The starting design was an antibody Fv set against an OmpA family protein from Burkholderia cenocepacia, possibly a single domain of it.

Target: MMATVGRTIAASVPGAYVQVVGYTDNVPAGAISRGNNQAPSKARAREVARIFAAAGVPMQNISATGQGDADPLADNGTAPGRSRNRRVEVTVSN

Starting design: VH: QVQLVQSGAEVKKPGSSVKVSCKASGGTLSFYPVSWVRQAPGQGLEWMGGIFPVRGTTNYAQKFQGRVTITADESTSTAYMELSSLRSEDTAVYYCARFSITIYPGDKVSGVWGQGTLVTVSS VL: AIRMTQSPSSVSASVGDRVTITCRASQGVSLFVAWYQQKPGRAPKLLISTGSILGSGVPSRFSGGGSGRGFTLTISSLQLEDFATYYCQQILRNPYTFGQGTKVEIK

Predicted starting complex, target first:
């Protein structure tokens, strides 16, 4: 789906800016006592950004950032909620 | 669970200005694009403009160019829409909204709307 | 500005009916259409964006279709909570115009 969206942007909205924001659940990634999910969230965003670039969106028009466990969509107290929070959000602007 | 909380209803006189705030609660708005949409009583939806904070850009509908100013305060996760030279036709509910495509799990779009702010313009 | 014209303006339907709302753009907008549901006194709710991508928490009975200039929102089996006003919006080009709305009401 994202590759098709990327090809559509590249073909239909030349010069569009694509912002990619990664998120985690509230479970700390792997690091002792750090509690910080910035690196994993940015890694998620970079992964999606590569899909858009491969689909033809110019790299200079893609921003990939991480917001860690900020902005939960769902309850971090449940496994289904944590799964929904481990996500990437994409916006397109021209 | 992110909510967008808007400032309260206002009654304004023609020729004055109004500034509506939109604050993210339970999350951040600082790096998110925010759109402003209004709805006059009994009418449909009208897009006014938006701000893209990461790029520092604003985008206004031509109808409102010169009368609308949209800003964001990253430190407080609050966006603002100011409309000047108010007329009775500007009486409406004003909404802020944040949209995105959610990729994991499953591809979904995400839309979060503020509760709306009624602005009444009357003499 | 790209005009978005919805049809019908209203539809009277029963629970269980299949309802289709059409939105037509005055210029091509590729896949860049969103659909919203609004109940009286409430903010709009995003149902579908980018032609067919479903909103988070939106029931699977809602689907979007079309590209270019013609778009549809389909409710496969209407439920009591689906009686509302529906809007399309093109999201390609400033100003990001909405359709005039379609009211779905109980027969």
């Amino acid at each position: 789906m994202m590759a098709t969206v990327g090809r559509t942007i590249a073909a239909s909205v030349p010069g569009a800016y694509v912002q990619v924001v990664g998120y985690t659940d509230n479970v700390p990634a792997g690091a002792i006592s750090r509690g910080n999910n910035q690196a994993p969230s940015k890694a998620r965003a970079r992964e999606v950004a590569r899909i858009f670039a491969a689909a033809g969106v110019p790299m200079q028009n893609i921003s990939a950032t991480g917001q860690g466990d900020a902005d939960p969509l769902a309850d971090n107290g449940t496994a289904p909620g944590r799964s929904r929070n481990r996500r990437v959000e994409v916006t397109v602007s021209n | 669970q992110v909510q967008l909380v808007q400032s309260g209803a206002e009654v304004k006189k023609p020729g004055s200005s109004v500034k509506v705030s939109c604050k993210a609660s339970g999350g951040t708005l600082s790096f998110y694009p925010v759109s402003w949409v209004r709805q006059a009583p009994g009418q449909g939806l009208e897009w006014m403009g938006g701000i893209f904070p990461v790029r520092g850009t604003t985008n206004y509908a031509q109808k409102f160019q010169g009368r609308v100013t949209i800003t964001a305060d990253e430190s407080t996760s609050t966006a603002y829409m100011e409309l000047s030279s108010l007329r009775s036709e500007d009486t409406a509910v004003y909404y802020c909204a944040r949209f995105s495509i959610t990729i994991y799990p499953g591809d979904k779009v995400s839309g979060v709307w503020g509760q709306g702010t009624l602005v009444t313009v009357s003499s | 500005a790209i005009r978005m014209t919805q049809s019908p303006s209203s539809v009277s339907a029963s629970v269980g009916d299949r309802v289709t709302i059409t939105c037509r753009a005055s210029q091509g907008v590729s896949l860049f259409v969103a659909w919203y549901q609004q109940k009286p006194g409430r903010a709009p709710k995003l149902l579908i964006s980018t032609g067919s991508i479903l909103g988070s928490g939106v029931p699977s009975r809602f689907s979007g279709g079309g590209s270019g200039r013609g778009f549809t929102l389909t409710i496969s089996s209407l439920q009591l909570e689906d009686f509302a006003t529906y809007y399309c919006q093109q999201i390609l080009r400033n100003p990001y115009t909405f359709g005039q709305g379609t009211k779905v009401e109980i027969k």

Numbering runs sequentially along each chain, following no antibody convention. All structures and binding effects here came from computed models of the complex, and none was measured.

Heavy CDR-H3 lay along a target strand, with Ile101 and Ile103 making backbone hydrogen bonds to target Val90 and Val88. Heavy Ile103 also reached into a hydrophobic pocket formed by target Met2, Val48, Val88 and Val90, while heavy Arg98 paired with target Asp71 and Glu89. CDR-H1 and CDR-H2 covered the face of the sheet, and the light chain rested on the helix around target Thr8.

## Mutant 1

Heavy S100D + T102Q + I103L + D107E was predicted to be deleterious. No reliable pose emerged, so the cause is uncertain. Heavy Ser100 had hydrogen-bonded to target Glu89, which an aspartate might repel, and leucine would have changed the shape filling the pocket.

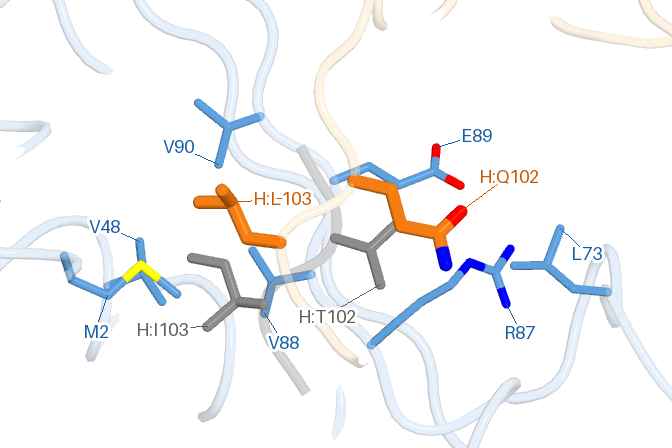
Heavy I103L and T102Q near target Met2, Val48, Arg87 and Val88, with old side chains gray, new ones orange and target residues blue. In every panel, a dashed line is a polar contact in that particular model; some don't hold up in repeat predictions, and the text doesn't count them.

## Mutant 2

Heavy G26F + V54S + S100I + D107Y was predicted to be neutral, and the starting design stayed the incumbent. Isoleucine could not reproduce heavy Ser100's hydrogen bond to target Glu89, but the pose was too uncertain to show whether anything compensated.

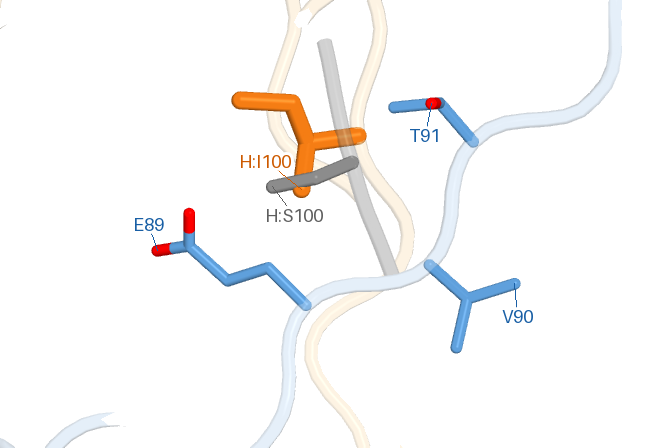
Heavy S100I beside target Glu89, Val90 and Thr91.

## Mutant 3

Heavy S100T + light F32L was expected to leave affinity about unchanged and was not kept. Heavy Thr100 traded the bond to target Glu89 for packing on Thr91. Light Leu32 still met target Thr8 but no longer Val13, a loss apparently tolerable in this setting.

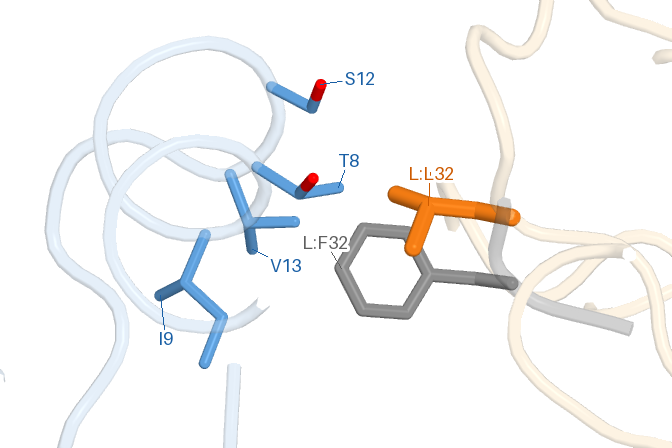
Light F32L against target Thr8, Ile9, Ser12 and Val13.

## Mutant 4

Heavy F31Y + I103V was predicted to be beneficial and became the incumbent. Heavy Tyr31 kept the packing on target Gln67, added a hydrogen bond to it and reached Val21, while its backbone bond moved from Gln19 to Thr91. The smaller heavy Val103 lost packing on target Val88 but retained the backbone pairing and the rest of the pocket. The tyrosine's hydroxyl plausibly suited this partly polar surface, though neither substitution was tested alone.

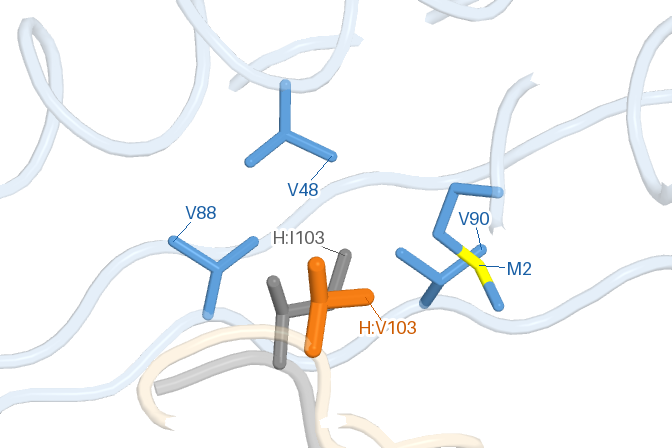
Heavy I103V among target Met2, Val48, Val88 and Val90.

## Mutant 5

Heavy T102I + S110R + light S56Y + N94Q was expected to enhance affinity, and all four were carried forward. Where heavy Ser110 had made no steady contact, arginine formed salt bridges with target Asp71 and Glu89 and lay against Leu73. That acidic pair probably outweighed the nearby positive charge of target Arg87.

Light Tyr56 covered target Leu73 and Arg84, where serine had only grazed the latter. Heavy residue 102 shifted its packing from target Arg87 to Glu89, and light residue 94 remained unengaged.

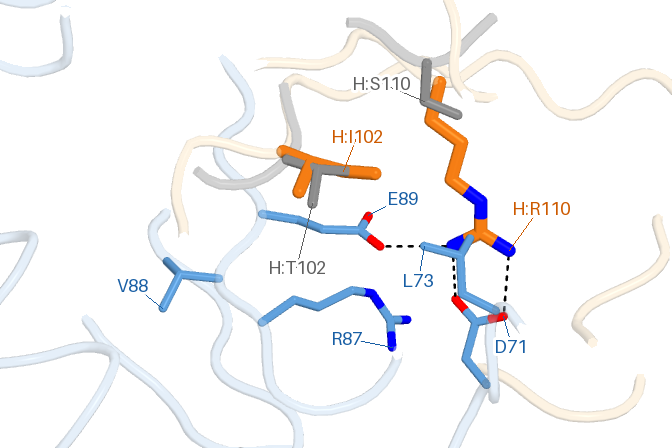
Heavy T102I and S110R near target Asp71, Leu73, Arg87 and Glu89.

## Mutant 6

Heavy G26I + Y31N + Y32F + I101L was expected to be a weaker binder than the incumbent. Heavy Phe32 still lay on the sheet but lacked the hydroxyl that had bonded to target Tyr23 and Glu89, and heavy Ile26 lost glycine's backbone bond to target Asp71. These polar losses seem the likeliest cause. Heavy Asn31 exchanged target Thr65 and Thr91 for Gln19 and Gln67, while heavy Leu101 preserved the strand pairing.

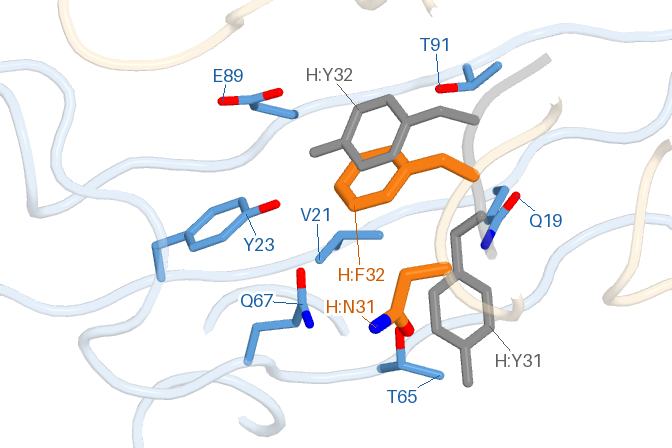
Heavy Y32F and Y31N over target Gln19, Tyr23, Gln67 and Glu89.

## Mutant 7

Heavy P33N + I101F + P105E + K108E was expected to be a stronger binder and replaced the incumbent. Heavy Phe101 kept the backbone bond to target Val90 and added packing on Met2, Val5 and Val90, a nonpolar patch well suited to a ring. Heavy Glu108 formed a salt bridge with target Arg84, where lysine had found no partner.

Heavy Asn33 stayed on target Thr91 and gained a hydrogen bond to the Val92 backbone. Heavy Glu105 gave up proline's contact with target Arg87, so the predicted gain probably came from some combination of the other three.

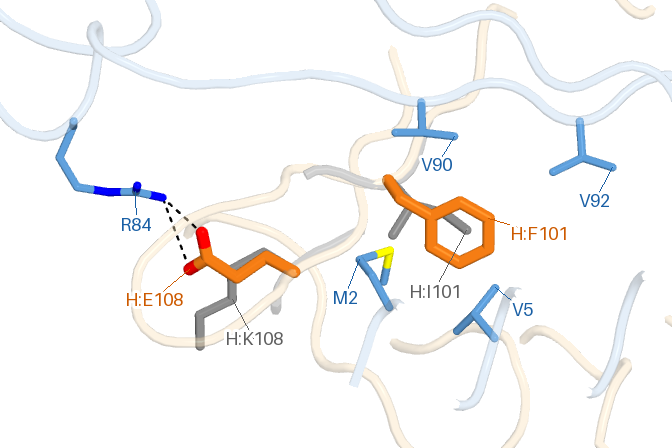
Heavy I101F and K108E with target Met2, Val5, Arg84 and Val90.

## Mutant 8

Heavy G26D + R98E + F101W + Y104V was predicted to be strongly deleterious. Heavy Glu98 lost arginine's salt bridges to target Asp71 and Glu89, and heavy Asp26 lost the backbone bond to Asp71; both brought negative charge toward an acidic patch.

The pose shifted too. Heavy Trp101 moved onto the sheet around target Gln19 and Val21, heavy Ile102 took over the pairing with target Val90, and heavy Val104 left target Ser83 and Arg84 for the pocket. CDR-H3 appeared to have slipped by one residue.

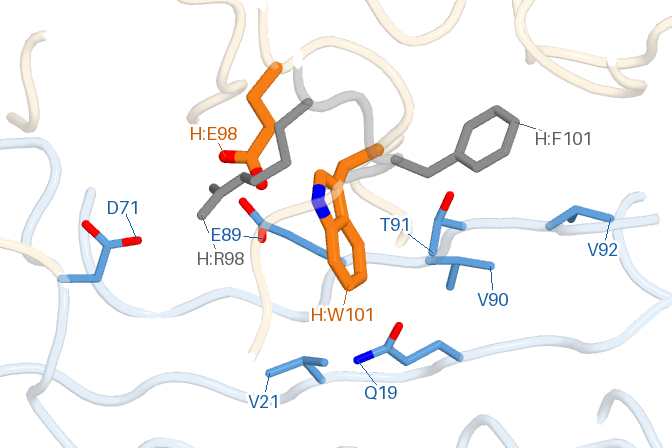
Heavy F101W and R98E near target Gln19, Val21, Asp71 and Glu89.

## Mutant 9

Heavy F52T + D107K was expected to reduce affinity. Heavy Phe52 had spanned target Tyr17, Gln19 and Ser93, whereas threonine reached only Tyr17. Heavy Lys107 lost aspartate's packing on target Met1 and Met2 and its hydrogen bond to the Met2 backbone. Either loss could have been responsible.

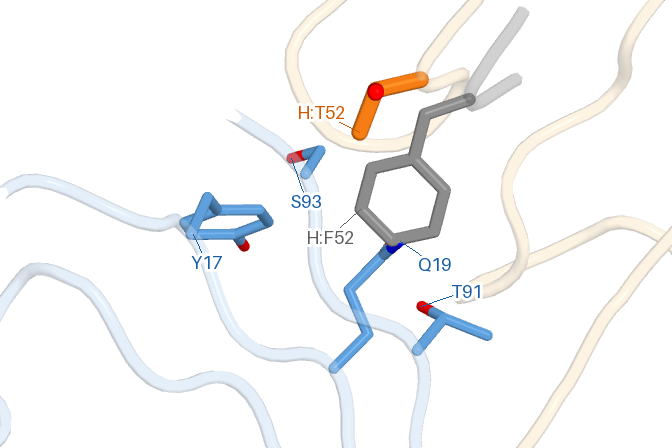
Heavy F52T beside target Tyr17, Gln19 and Ser93.

## Mutant 10

Light F32L + G55A was expected to be a much weaker binder. Light residue 32 moved from target Thr8 and Ile9 to Val5, the pose shifted, and heavy Tyr32 lost its bond to target Glu89. Light residue 55 had no steady contact before or after. F32L had been part of a neutral mutant earlier, so the altered background or a conformational effect of replacing glycine may have mattered; the contacts did not settle it.

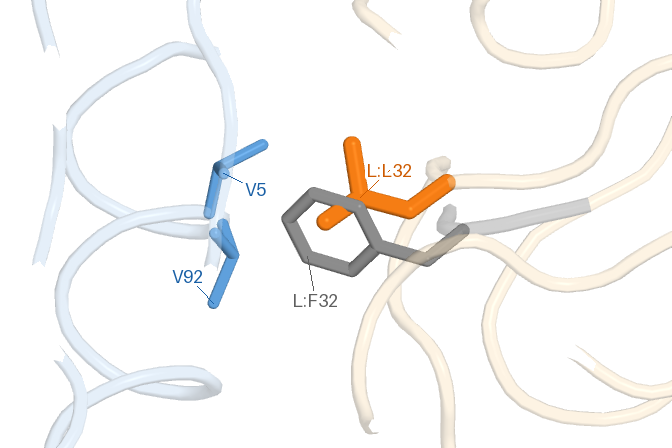
Light F32L near target Val5 and Val92, with the old binder laid onto the new pose.

## Mutant 11

Heavy D107K + V109G was predicted to reduce affinity sharply, and gave no dependable pose. Lysine again displaced the aspartate that had held target Met1 and Met2. Heavy Val109 had no steady target contact, so any effect of glycine was presumably indirect, perhaps a loosening of CDR-H3.

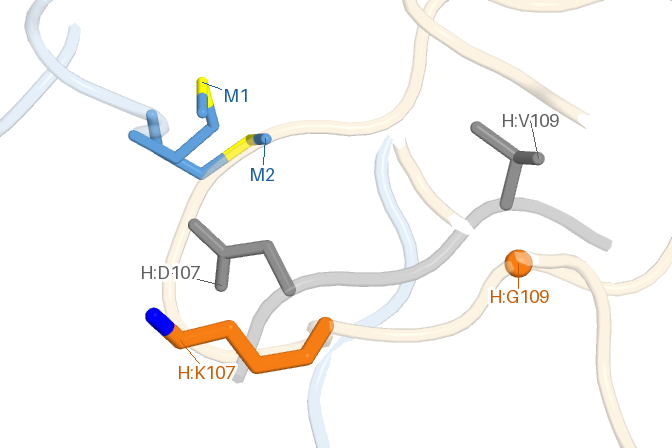
Heavy D107K and V109G near target Met1 and Met2, with the mutant laid onto the incumbent's pose.

## Mutant 12

Heavy G27R + Y104T + D107T + light L92T was predicted to be markedly deleterious. Heavy Thr104 touched target Arg87 but lost tyrosine's hydrogen bond to Ser83 and its packing on Ser83 and Arg84. Heavy Thr107 let go of target Met1 and Met2. New contacts from heavy Arg27 to target Asp71 and from the light Thr92 backbone to target Asn94 apparently could not compensate.

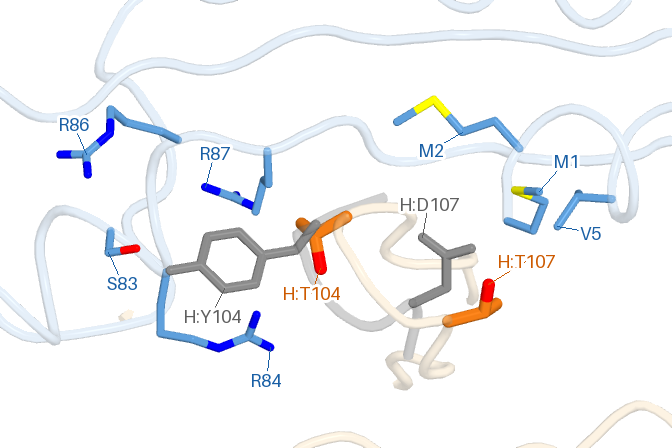
Heavy Y104T and D107T near target Met1, Met2, Ser83, Arg84 and Arg87.

## Mutant 13

For heavy F52K + R55S + S100T + light L92V, the expectation was a far weaker binder. No trustworthy pose was obtained. Heavy Phe52 and Arg55 had both rested on target Tyr17, so replacing them together may have undone the CDR-H2 contact. S100T had appeared in a neutral mutant, and light Leu92 had only brushed the target.

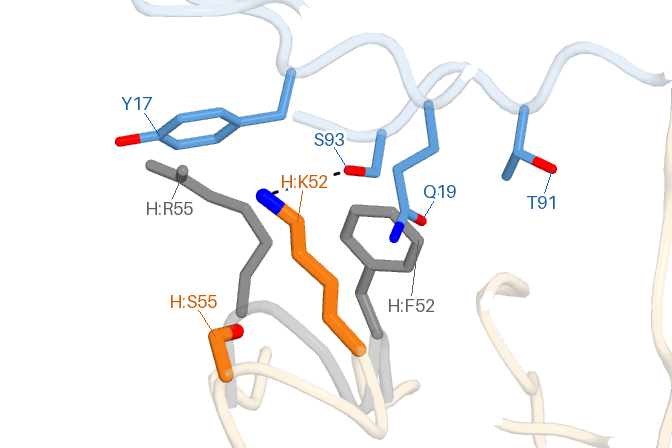
Heavy F52K and R55S near target Tyr17, Gln19 and Ser93.

## Mutant 14

Heavy Y32S + F99H was expected to reduce affinity severely. The placement was unresolved, but serine was probably too short to reach target Tyr23 and Glu89 as heavy Tyr32 had. Heavy Phe99 had scarcely met target Thr91, though it may have supported its own loop.

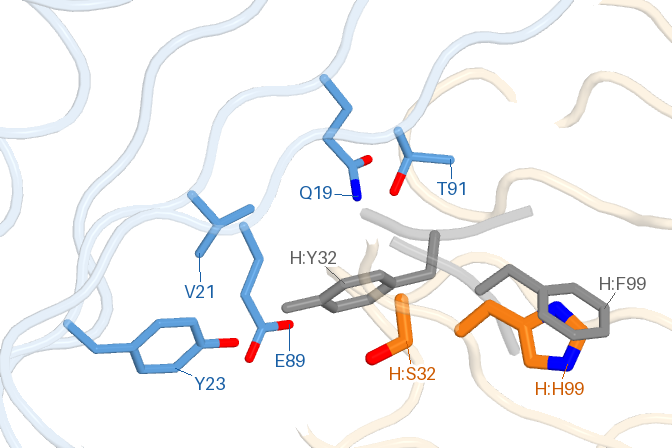
Heavy Y32S and F99H near target Tyr23, Glu89 and Thr91.

## Mutant 15

Heavy F101I + Y104F + E108K + R110S was predicted to be highly deleterious. Heavy Lys108 faced target Arg84 with like charge instead of a salt bridge, and heavy Ser110 lost the bridges to target Asp71 and Glu89. Heavy Ile101 left target Met2 and Val5 for Val92. Heavy Phe104, lacking the hydroxyl, moved from target Ser83 into the pocket beside target Val48 and Phe52. That extra nonpolar packing apparently did not repay the other losses.

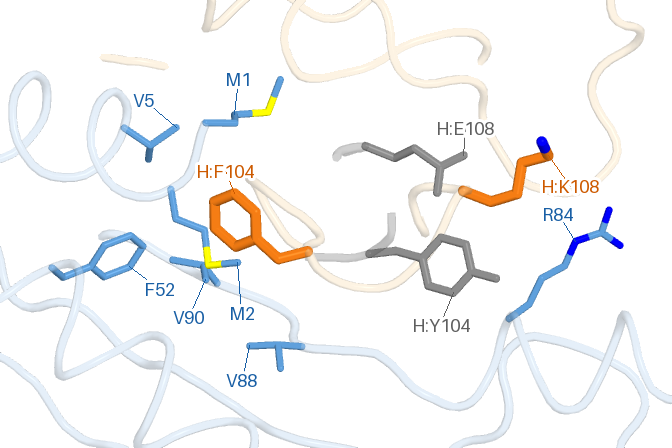
Heavy Y104F and E108K with target Met2, Phe52, Arg84 and Val88.

## What the predictions favored

The best design was mutant 7, which accumulated heavy F31Y + P33N + I101F + T102I + I103V + P105E + K108E + S110R and light S56Y + N94Q. Its interface was modelled with confidence, and it was expected to be a much stronger binder than the start.

Final design: VH: QVQLVQSGAEVKKPGSSVKVSCKASGGTLSYYNVSWVRQAPGQGLEWMGGIFPVRGTTNYAQKFQGRVTITADESTSTAYMELSSLRSEDTAVYYCARFSFIVYEGDEVRGVWGQGTLVTVSS VL: AIRMTQSPSSVSASVGDRVTITCRASQGVSLFVAWYQQKPGRAPKLLISTGSILGYGVPSRFSGGGSGRGFTLTISSLQLEDFATYYCQQILRQPYTFGQGTKVEIK

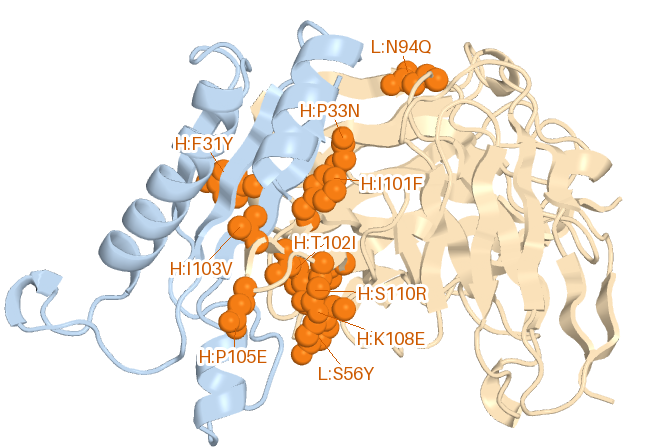
The final complex, with the target pale blue, the binder pale orange and side chains that differ from the start as orange spheres.

Since substitutions always came in groups, the individual preferences remain inferences. The predictions favored a CDR-H3 paired with the backbone of target Val88 and Val90, carrying phenylalanine at heavy 101 and a compact branched hydrophobe at heavy 103 against the patch around target Met2. They also favored matched charges: arginines at heavy 98 and 110 for target Asp71 and Glu89, and glutamate at heavy 108 for target Arg84.

Around that core, the models preferred tyrosines at heavy 32 and 104, bonding to target Tyr23, Glu89 and Ser83, and aromatic cover from heavy Tyr31 and Phe52 and light Phe32 and Tyr56. Heavy Asn33 and Asp107 supplied bonds to the target backbone, as did heavy Gly26 through its own main chain. The changes to avoid, by these predictions, were reversing the charges at heavy 98, 107 or 108, removing the tyrosine hydroxyls at heavy 32 and 104, and shrinking the ring at heavy 52.